The target was a gamma-glutamylcyclotransferase from an Alphaproteobacteria bacterium: MPRARVTQQNRPAKLYFAYGSNMHMPSMRIRCPRARLLSTAMLSDWEFFINTQGYASIRPVDDQEVHGALWTIGPREEAALNLYEDIADQLYLRVTVNVISSRETYRDVLTYVATNRRPGRPRAGYMPLVHESAEQLDLPEGYRDFLRTWD

The starting design was a 64-residue minibinder: MSDFEKVVELVEDFIEENPGNAKTIYDIAMDGMLKAFREGLSDKELYELILRDLKEYMARKEKQ

In silico complex, binder last:
């Protein structure tokens, strides 16, 4: 029997892990209208923080974790994210991480890490936006409590 | 279309017409979103705020 043909397979798709404002569905629609939320995910041995410039980032910290949104993106979305994260001026750096969703490990997932690693204060309105996102994604309550320590 | 979809289209249209200014356009949209969270703005108020700030940016760019 001949194999059925699939007409929309093998598209280049990249996975992107968002832990800040890009967890916010409306904000992500503005930046990447065609991105699709795949699931939530968890990144082991990293910790969320706000830096002295008021930008959210993550840094390696043993026994801590970051929860966020796992997006599927194409080349247009990646280009938009690179502009938004200001890669050209090294505000953020492109990093690959392994994240866990349910019982699945996703490897070589794109995320963005700020070059400024010094802890500071969030911009006004930023943490409320993050809290709404974390609630809508149903992130773990303990993690949502941790995020409130950055208010 | 919803008021929020108008915000999405507004930003997309400005990016398309001004691809060299994409970073600033995204920053203006983000600043508007943060203000909406601080002040409880509606999506319509968000649209008007972002449109105003985009127009002010373009007006300043034209004078340079």
């Amino acid at each position: 029997m001949p194999r059925a043909r699939v007409t929309q397979q093998n598209r280049p798709a990249k996975l992107y892990f968002a832990y800040g404002s890009n967890m916010h569905m409306p904000s992500m629609r503005i930046r990447c209208p065609r991105a699709r939320l795949l699931s939530t995910a968890m990144l082991s041995d990293w910790e969320f923080f706000i830096n002295t410039q008021g930008y959210a980032s993550i840094r390696p910290v043993d026994d801590q974790e970051v929860h966020g949104a796992l997006w599927t993106i194409g080349p247009r979305e990646e280009a938009a994210l690179n502009l938004y994260e200001d890669i050209a001026d090294q505000l953020y750096l492109r990093v690959t991480v392994n994240v866990i969703s349910s019982r699945e490990t996703y490897r070589d997932v794109l995320t963005y890490v700020a070059t400024n690693r010094r802890p500071g204060r969030p911009r006004a309105g930023y943490m409320p936006l993050v809290h709404e996102s974390a609630e809508q994604l149903d992130l773990p309550e303990g993690y949502r409590d941790f995020l409130r320590t950055w208010d | 279309m919803s008021d929020f979809e108008k915000v999405v289209e507004l930003v997309e249209d400005f990016i398309e017409e001004n691809p060299g200014n994409a970073k600033t356009i995204y920053d203006i949209a983000m600043d508007g979103m943060l203000k909406a969270f601080r002040e409880g703005l509606s999506d319509k108020e968000l649209y008007e705020l972002i449109l105003r700030d985009l127009k002010e940016y373009m007006a300043r760019k034209e004078k340079q």

The site comprised three stretches of the target: Ser21 to Pro33, Arg76 to Asp86, and Arg123 to Glu132. The binder met them with its first two helices. All structures and effects reported here were computed by prediction, and none was measured. Each round modified the parent, the best design up to that point.

## Round 1: positions 7 and 29

Binder Val7 packed against target Ile30, which binder Ala29 only grazed. Introduced together, Val7Ala and Ala29Arg gave a severely compromised predicted affinity. No reliable bound arrangement emerged. Lost hydrophobic contact or crowding by arginine could have been responsible.

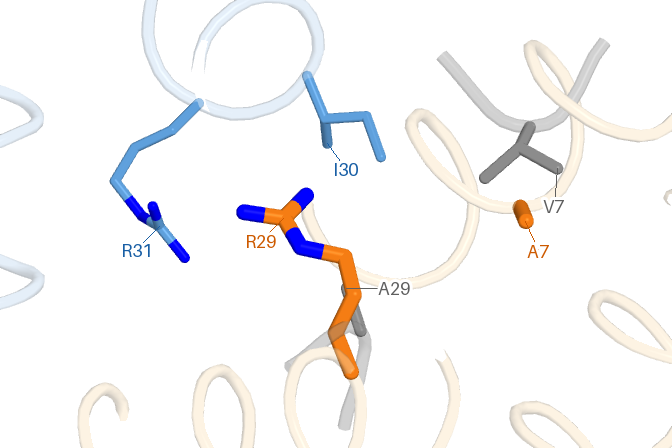
Val7Ala and Ala29Arg near target Ile30 and Arg31, with old side chains gray, new ones orange and target residues blue. Throughout, dashed lines are the polar contacts of just the one model drawn; the text follows the consensus of the predictions, so the two can differ.

## Round 2: positions 38 and 47

The binder was altered by Arg38Ala and Tyr47Gly. Arg38 had touched target Ala124 and hydrogen-bonded to its backbone, while Tyr47 had made no stable contact. The predicted grip tightened, and this design became the parent. Ala38 still touched Ala124, and binder Lys23 gained a salt bridge to target Asp86. Removing a positive charge near target Arg123 may have helped, although neither substitution was tested alone.

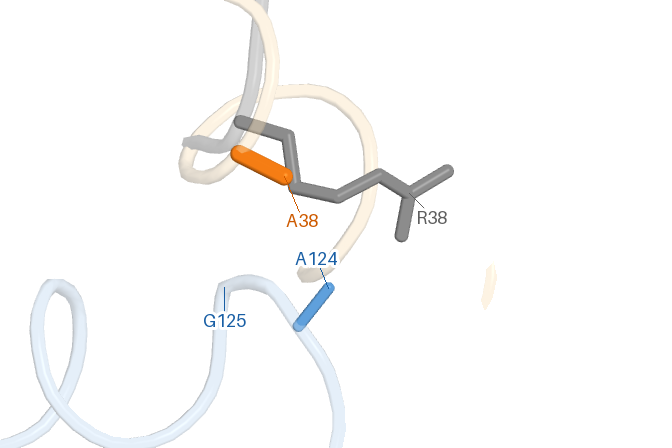
Arg38Ala beside target Ala124 and Gly125.

## Round 3: position 33

Binder Met33 lay against target His24. With Met33Asn, predicted binding got much worse, and the binder could not be placed with confidence. A short polar amide probably could not replace methionine's nonpolar reach.

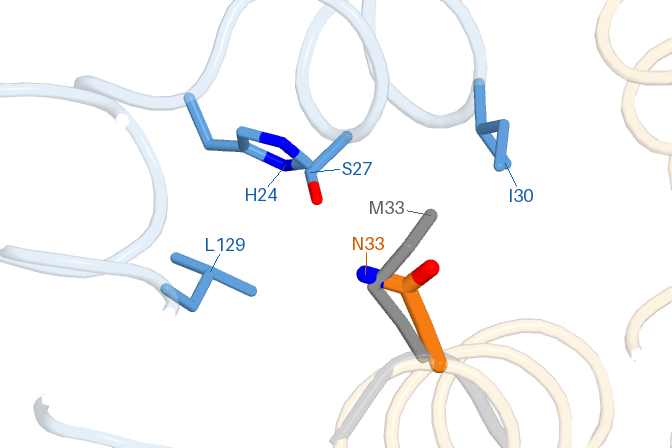
Met33Asn, laid onto the earlier pose, near target His24 and Leu129.

## Round 4: positions 34 and 38

Leu34Ile and Ala38Leu replaced binder residues that touched target Arg123 and Tyr126, and target Ala124, respectively. Their joint effect on predicted binding was negative. Both new side chains contacted target Gly125 instead, suggesting a shifted fit along this loop.

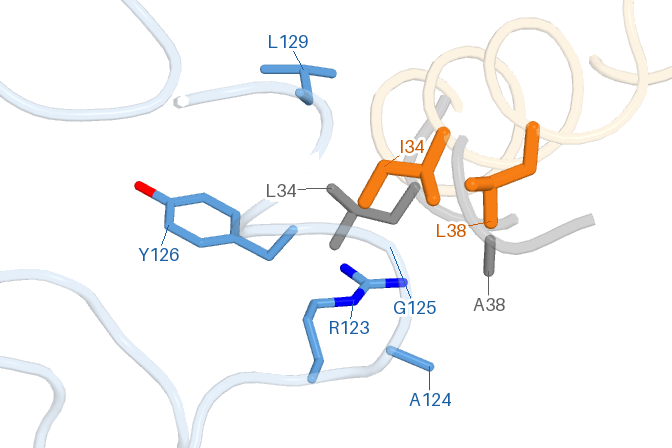
Leu34Ile and Ala38Leu along the target's Arg123–Tyr126 loop.

## Round 5: position 34

Introduced alone, Leu34Ile, at the binder's contact with target Arg123 and Tyr126, compromised the predicted affinity. Ile34 again traded both partners for Gly125, so this substitution was enough to cause a loss. Isoleucine branches closer to the backbone than leucine, and that shape probably fitted less well.

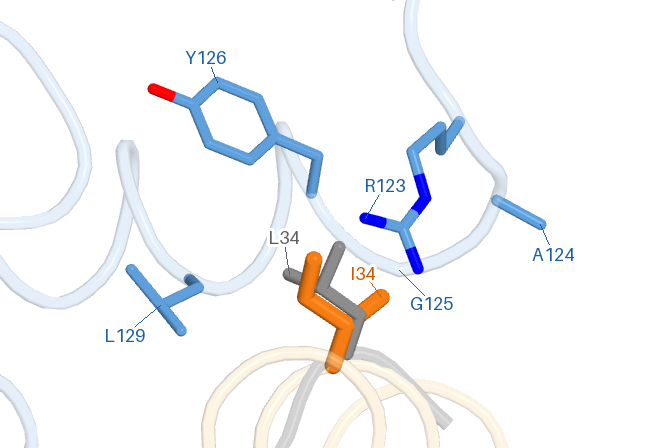
Leu34Ile near target Arg123, Gly125 and Tyr126.

## Round 6: position 37

The binder was altered by Phe37Trp, whose original ring rested on target His24, Gly125, Pro128, Leu129 and Glu132. The modelled grip was greatly loosened. Tryptophan retained only Glu132, suggesting that its double ring was too large to settle into this patch.

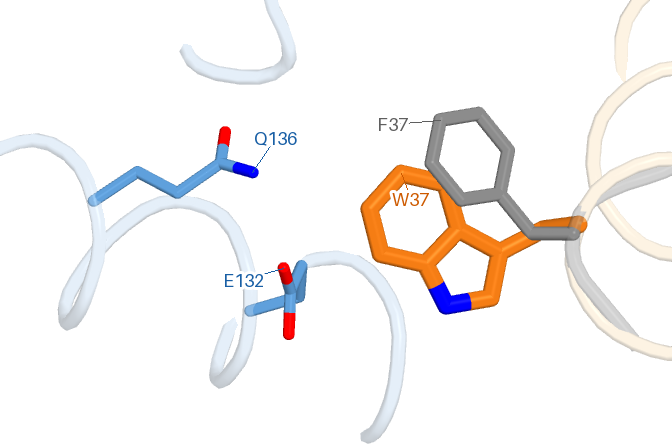
Phe37Trp near target Glu132 and Gln136, with the old binder laid onto the new pose.

## Round 7: positions 31 and 37

Asp31Ala was paired with Phe37Tyr. Binder Asp31 had formed a salt bridge with target Arg123, and Phe37 had covered the patch around target Leu129. Predicted binding got worse. Tyr37 kept the ring's contacts and added hydrogen bonds to target His24 and Glu132, whereas Ala31 had no lasting partner. The lost charge pair was a plausible cause, but burying a hydroxyl could also have been costly.

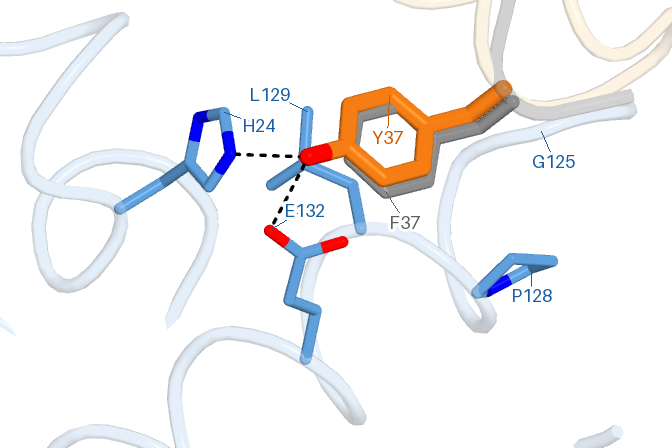
Phe37Tyr among target His24, Pro128, Leu129 and Glu132.

## Round 8: position 30

Binder Met30 packed against target Ser21, Tyr84 and Tyr126. The effect of Met30His on predicted binding was positive, and the variant became the parent. Histidine stayed against Tyr84 and formed hydrogen bonds to it and to target Arg31. This partly polar spot apparently suited a side chain that could both pack and hydrogen-bond.

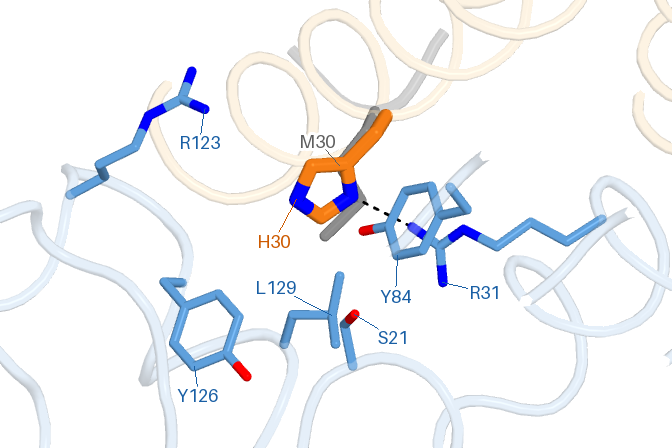
Met30His near target Ser21, Arg31, Tyr84 and Tyr126.

## Round 9: position 4

Binder Phe4 covered target Pro26, Arg29 and Ile30. Introducing Phe4Asn sharply lowered the predicted affinity. Asparagine reached only Pro26, and binder His30 lost its hold on target Tyr84. A small polar group was probably a poor cover for this largely nonpolar surface.

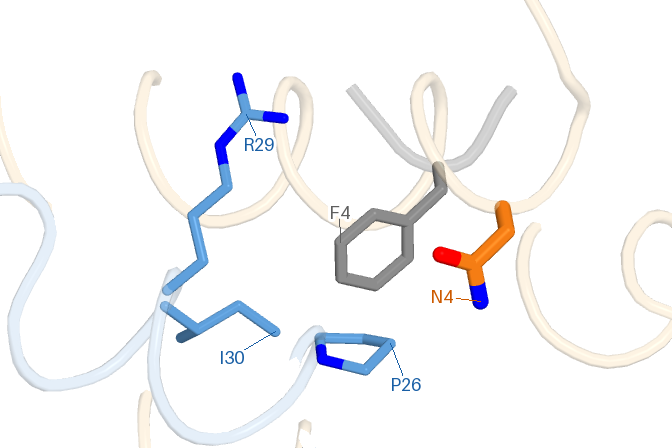
Phe4Asn beside target Pro26, Arg29 and Ile30.

## Round 10: positions 23 and 34

The binder was altered by Lys23Leu, at the salt bridge to target Asp86, and Leu34Trp, at the contact with target Arg123 and Tyr126. Its predicted grip became far looser, and no dependable complex was obtained. Removing the charge, adding a bulky ring, or both could explain this.

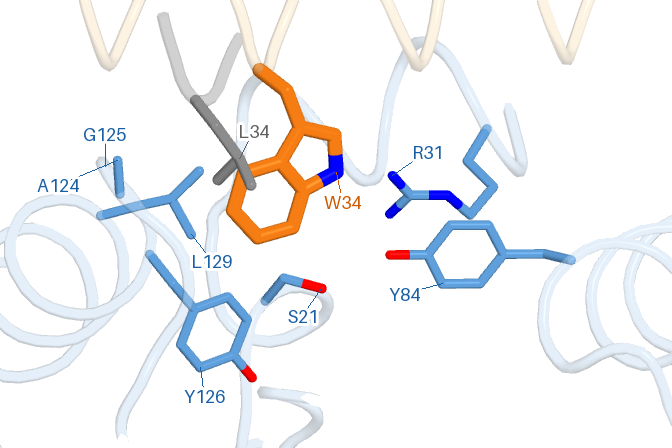
Leu34Trp near target Ser21, Tyr84, Tyr126 and Leu129.

## Round 11: position 34

Leu34Tyr again changed the binder residue lying on target Arg123 and Tyr126. Predicted binding got much worse. Yet tyrosine kept both contacts, added packing with target Ser21 and Leu129, and hydrogen-bonded to target Ser21 and Tyr84. These contacts did not explain the loss, though the space may have been suited to leucine's size and shape.

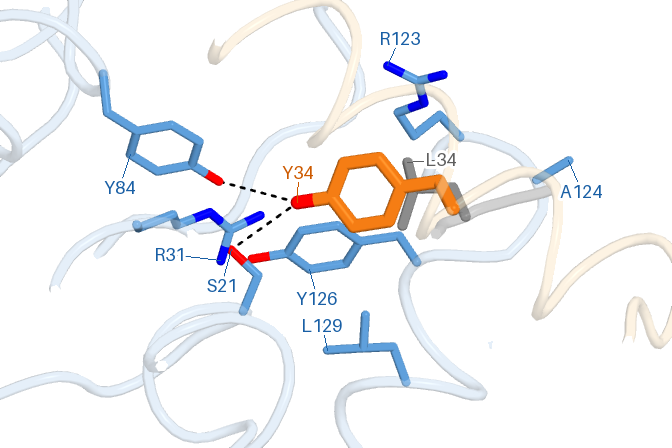
Leu34Tyr among target Ser21, Tyr84, Arg123 and Tyr126.

## Round 12: position 8

Binder Val8 only brushed target Arg29 and Ile30. The effect of Val8Phe on computed binding was negative. The ring packed against both and reached target Pro33, but binder Lys23 lost its salt bridge and binder Tyr26 left target Ala80. The added bulk may have displaced the binder.

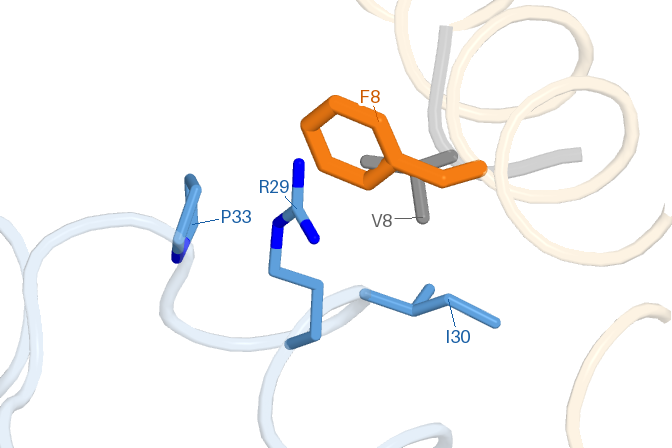
Val8Phe against target Arg29, Ile30 and Pro33.

## Round 13: positions 37 and 38

Binder Phe37 spanned the patch from target His24 to Glu132, and Ala38 touched target Ala124. Introduced together, Phe37Asn and Ala38Val compromised the predicted affinity. Valine kept Ala124, but asparagine retained only target Pro128. Losing the ring's broad coverage was the likelier cause, although it was not isolated.

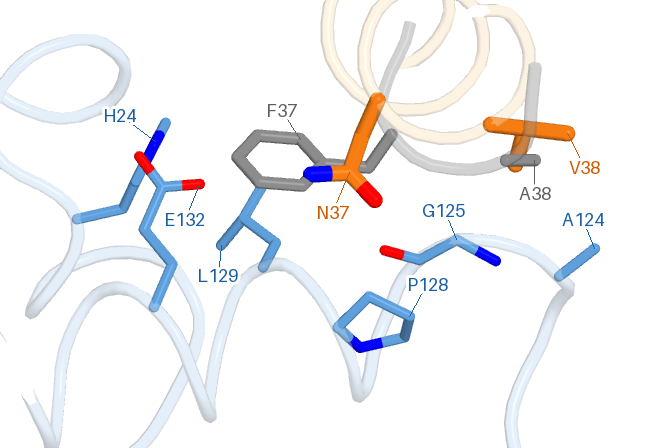
Phe37Asn and Ala38Val near target His24, Ala124 and Pro128.

## Round 14: positions 4 and 30

The binder was altered by Phe4Leu and His30Gln. Phe4 had covered target Pro26, Arg29 and Ile30, and His30 had hydrogen-bonded to target Arg31 and Tyr84. The modelled grip loosened. Glutamine preserved both hydrogen bonds, while leucine touched only Pro26. Either leucine's shorter reach or the loss of histidine's ring may have mattered.

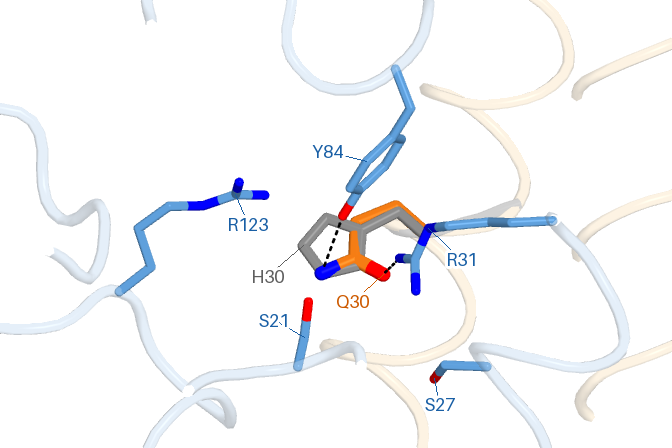
His30Gln near target Arg31 and Tyr84.

## Round 15: position 4

Phe4Met replaced the binder ring lying over target Pro26, Arg29 and Ile30. Predicted binding stayed about where it was, and the parent was retained. Methionine touched only Pro26, while binder Val8 moved against target Pro26 and Ile30. Asparagine had shown similar contacts, so methionine's long nonpolar chain probably made the difference.

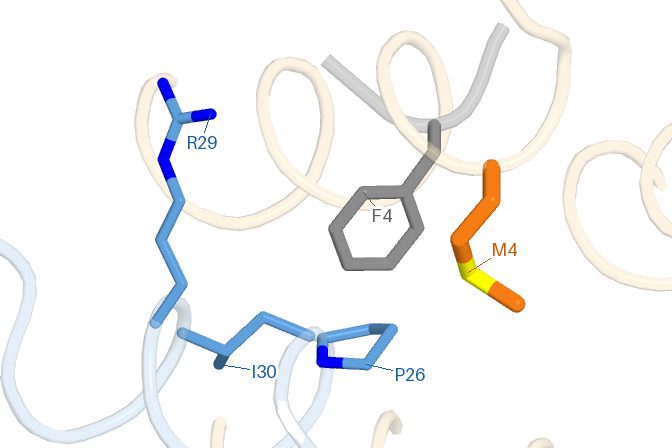
Phe4Met beside target Pro26, Arg29 and Ile30.

## Round 16: positions 4 and 22

Phe4Ser changed the same binder contact, and Ala22Ser changed a binder residue that skimmed target Leu83. Their effect on predicted binding was strongly negative. Ser22 still skimmed Leu83, but Ser4 held no stable contact. The resemblance to Phe4Asn pointed to lost hydrophobic cover, without clearing Ala22Ser.

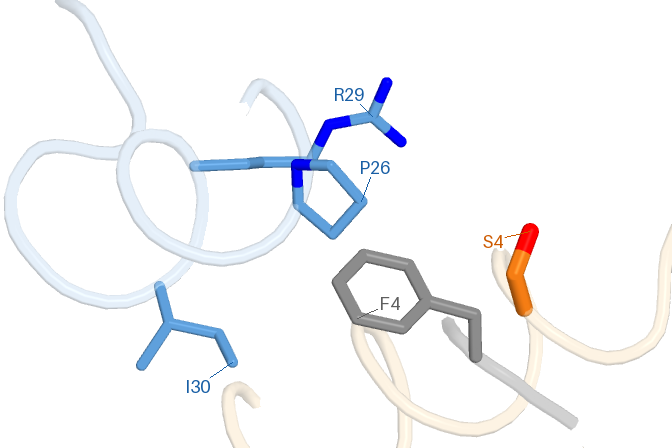
Phe4Ser near target Pro26, Arg29 and Ile30.

## Round 17: position 42

Binder Ser42 sat in a loop and had no persistent target contact. Introducing Ser42Thr roughly conserved the predicted affinity, and the parent was kept. Threonine likewise made no contact, as expected of a conservative change away from the interface.

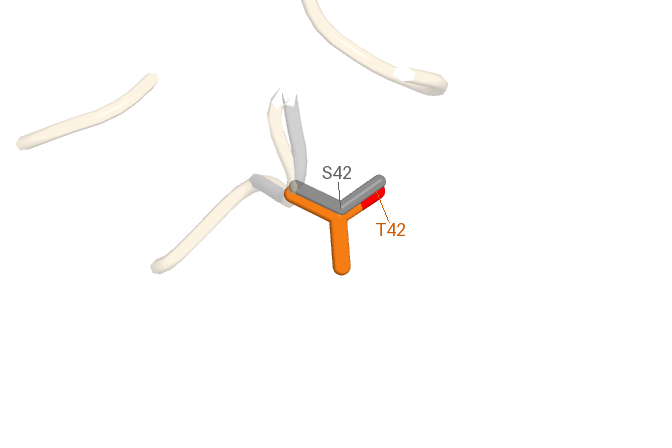
Ser42Thr, with no target residue close enough to be drawn.

## Round 18: position 26

The binder was altered by Tyr26Pro, in its second helix, where tyrosine rested on target Arg31 and Ala80. The predicted grip loosened. Proline touched target Ile30 instead, and binder Phe4 slipped off target Arg29 and Ile30. Proline probably distorted the helix as well as removing the ring's packing.

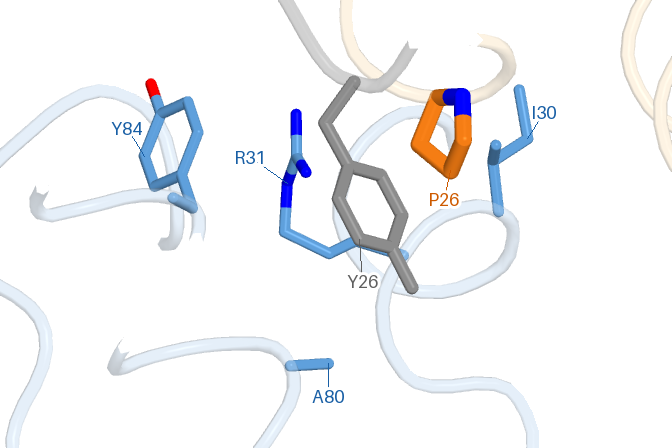
Tyr26Pro near target Ile30, Arg31 and Ala80.

## The resulting design

The best design carried Met30His, Arg38Ala and Tyr47Gly. It had a confidently modelled interface and was predicted to bind better than the starting design.

Its sequence was: MSDFEKVVELVEDFIEENPGNAKTIYDIAHDGMLKAFAEGLSDKELGELILRDLKEYMARKEKQ

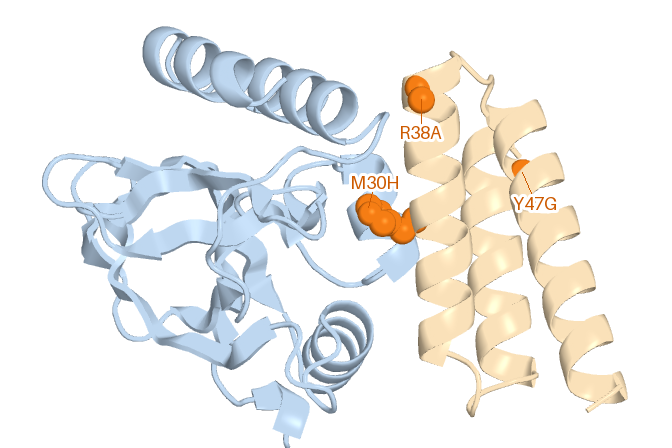
The final complex, with the target pale blue, the binder pale orange and side chains differing from the start as orange spheres.

The predictions favored a nonpolar framework with a few well-placed polar groups. On the binder's first helix, position 4 needed a large hydrophobic side chain, phenylalanine or methionine, over target Pro26. On the second, they favored Met33 against target His24, Leu34 against target Arg123 and Tyr126, and Phe37 across the patch around target Leu129. Binder position 30 did best with histidine, hydrogen-bonding to target Arg31 and Tyr84.

Weaker evidence, from paired substitutions, supported a small binder residue at 38 and keeping binder Lys23 and Asp31 opposite target Asp86 and Arg123. The predictions disfavored small polar residues at binder positions 4 and 33, isoleucine or aromatic rings at 34, tryptophan at 37, phenylalanine at 8 and proline at 26. Extra contacts did not by themselves improve predicted binding.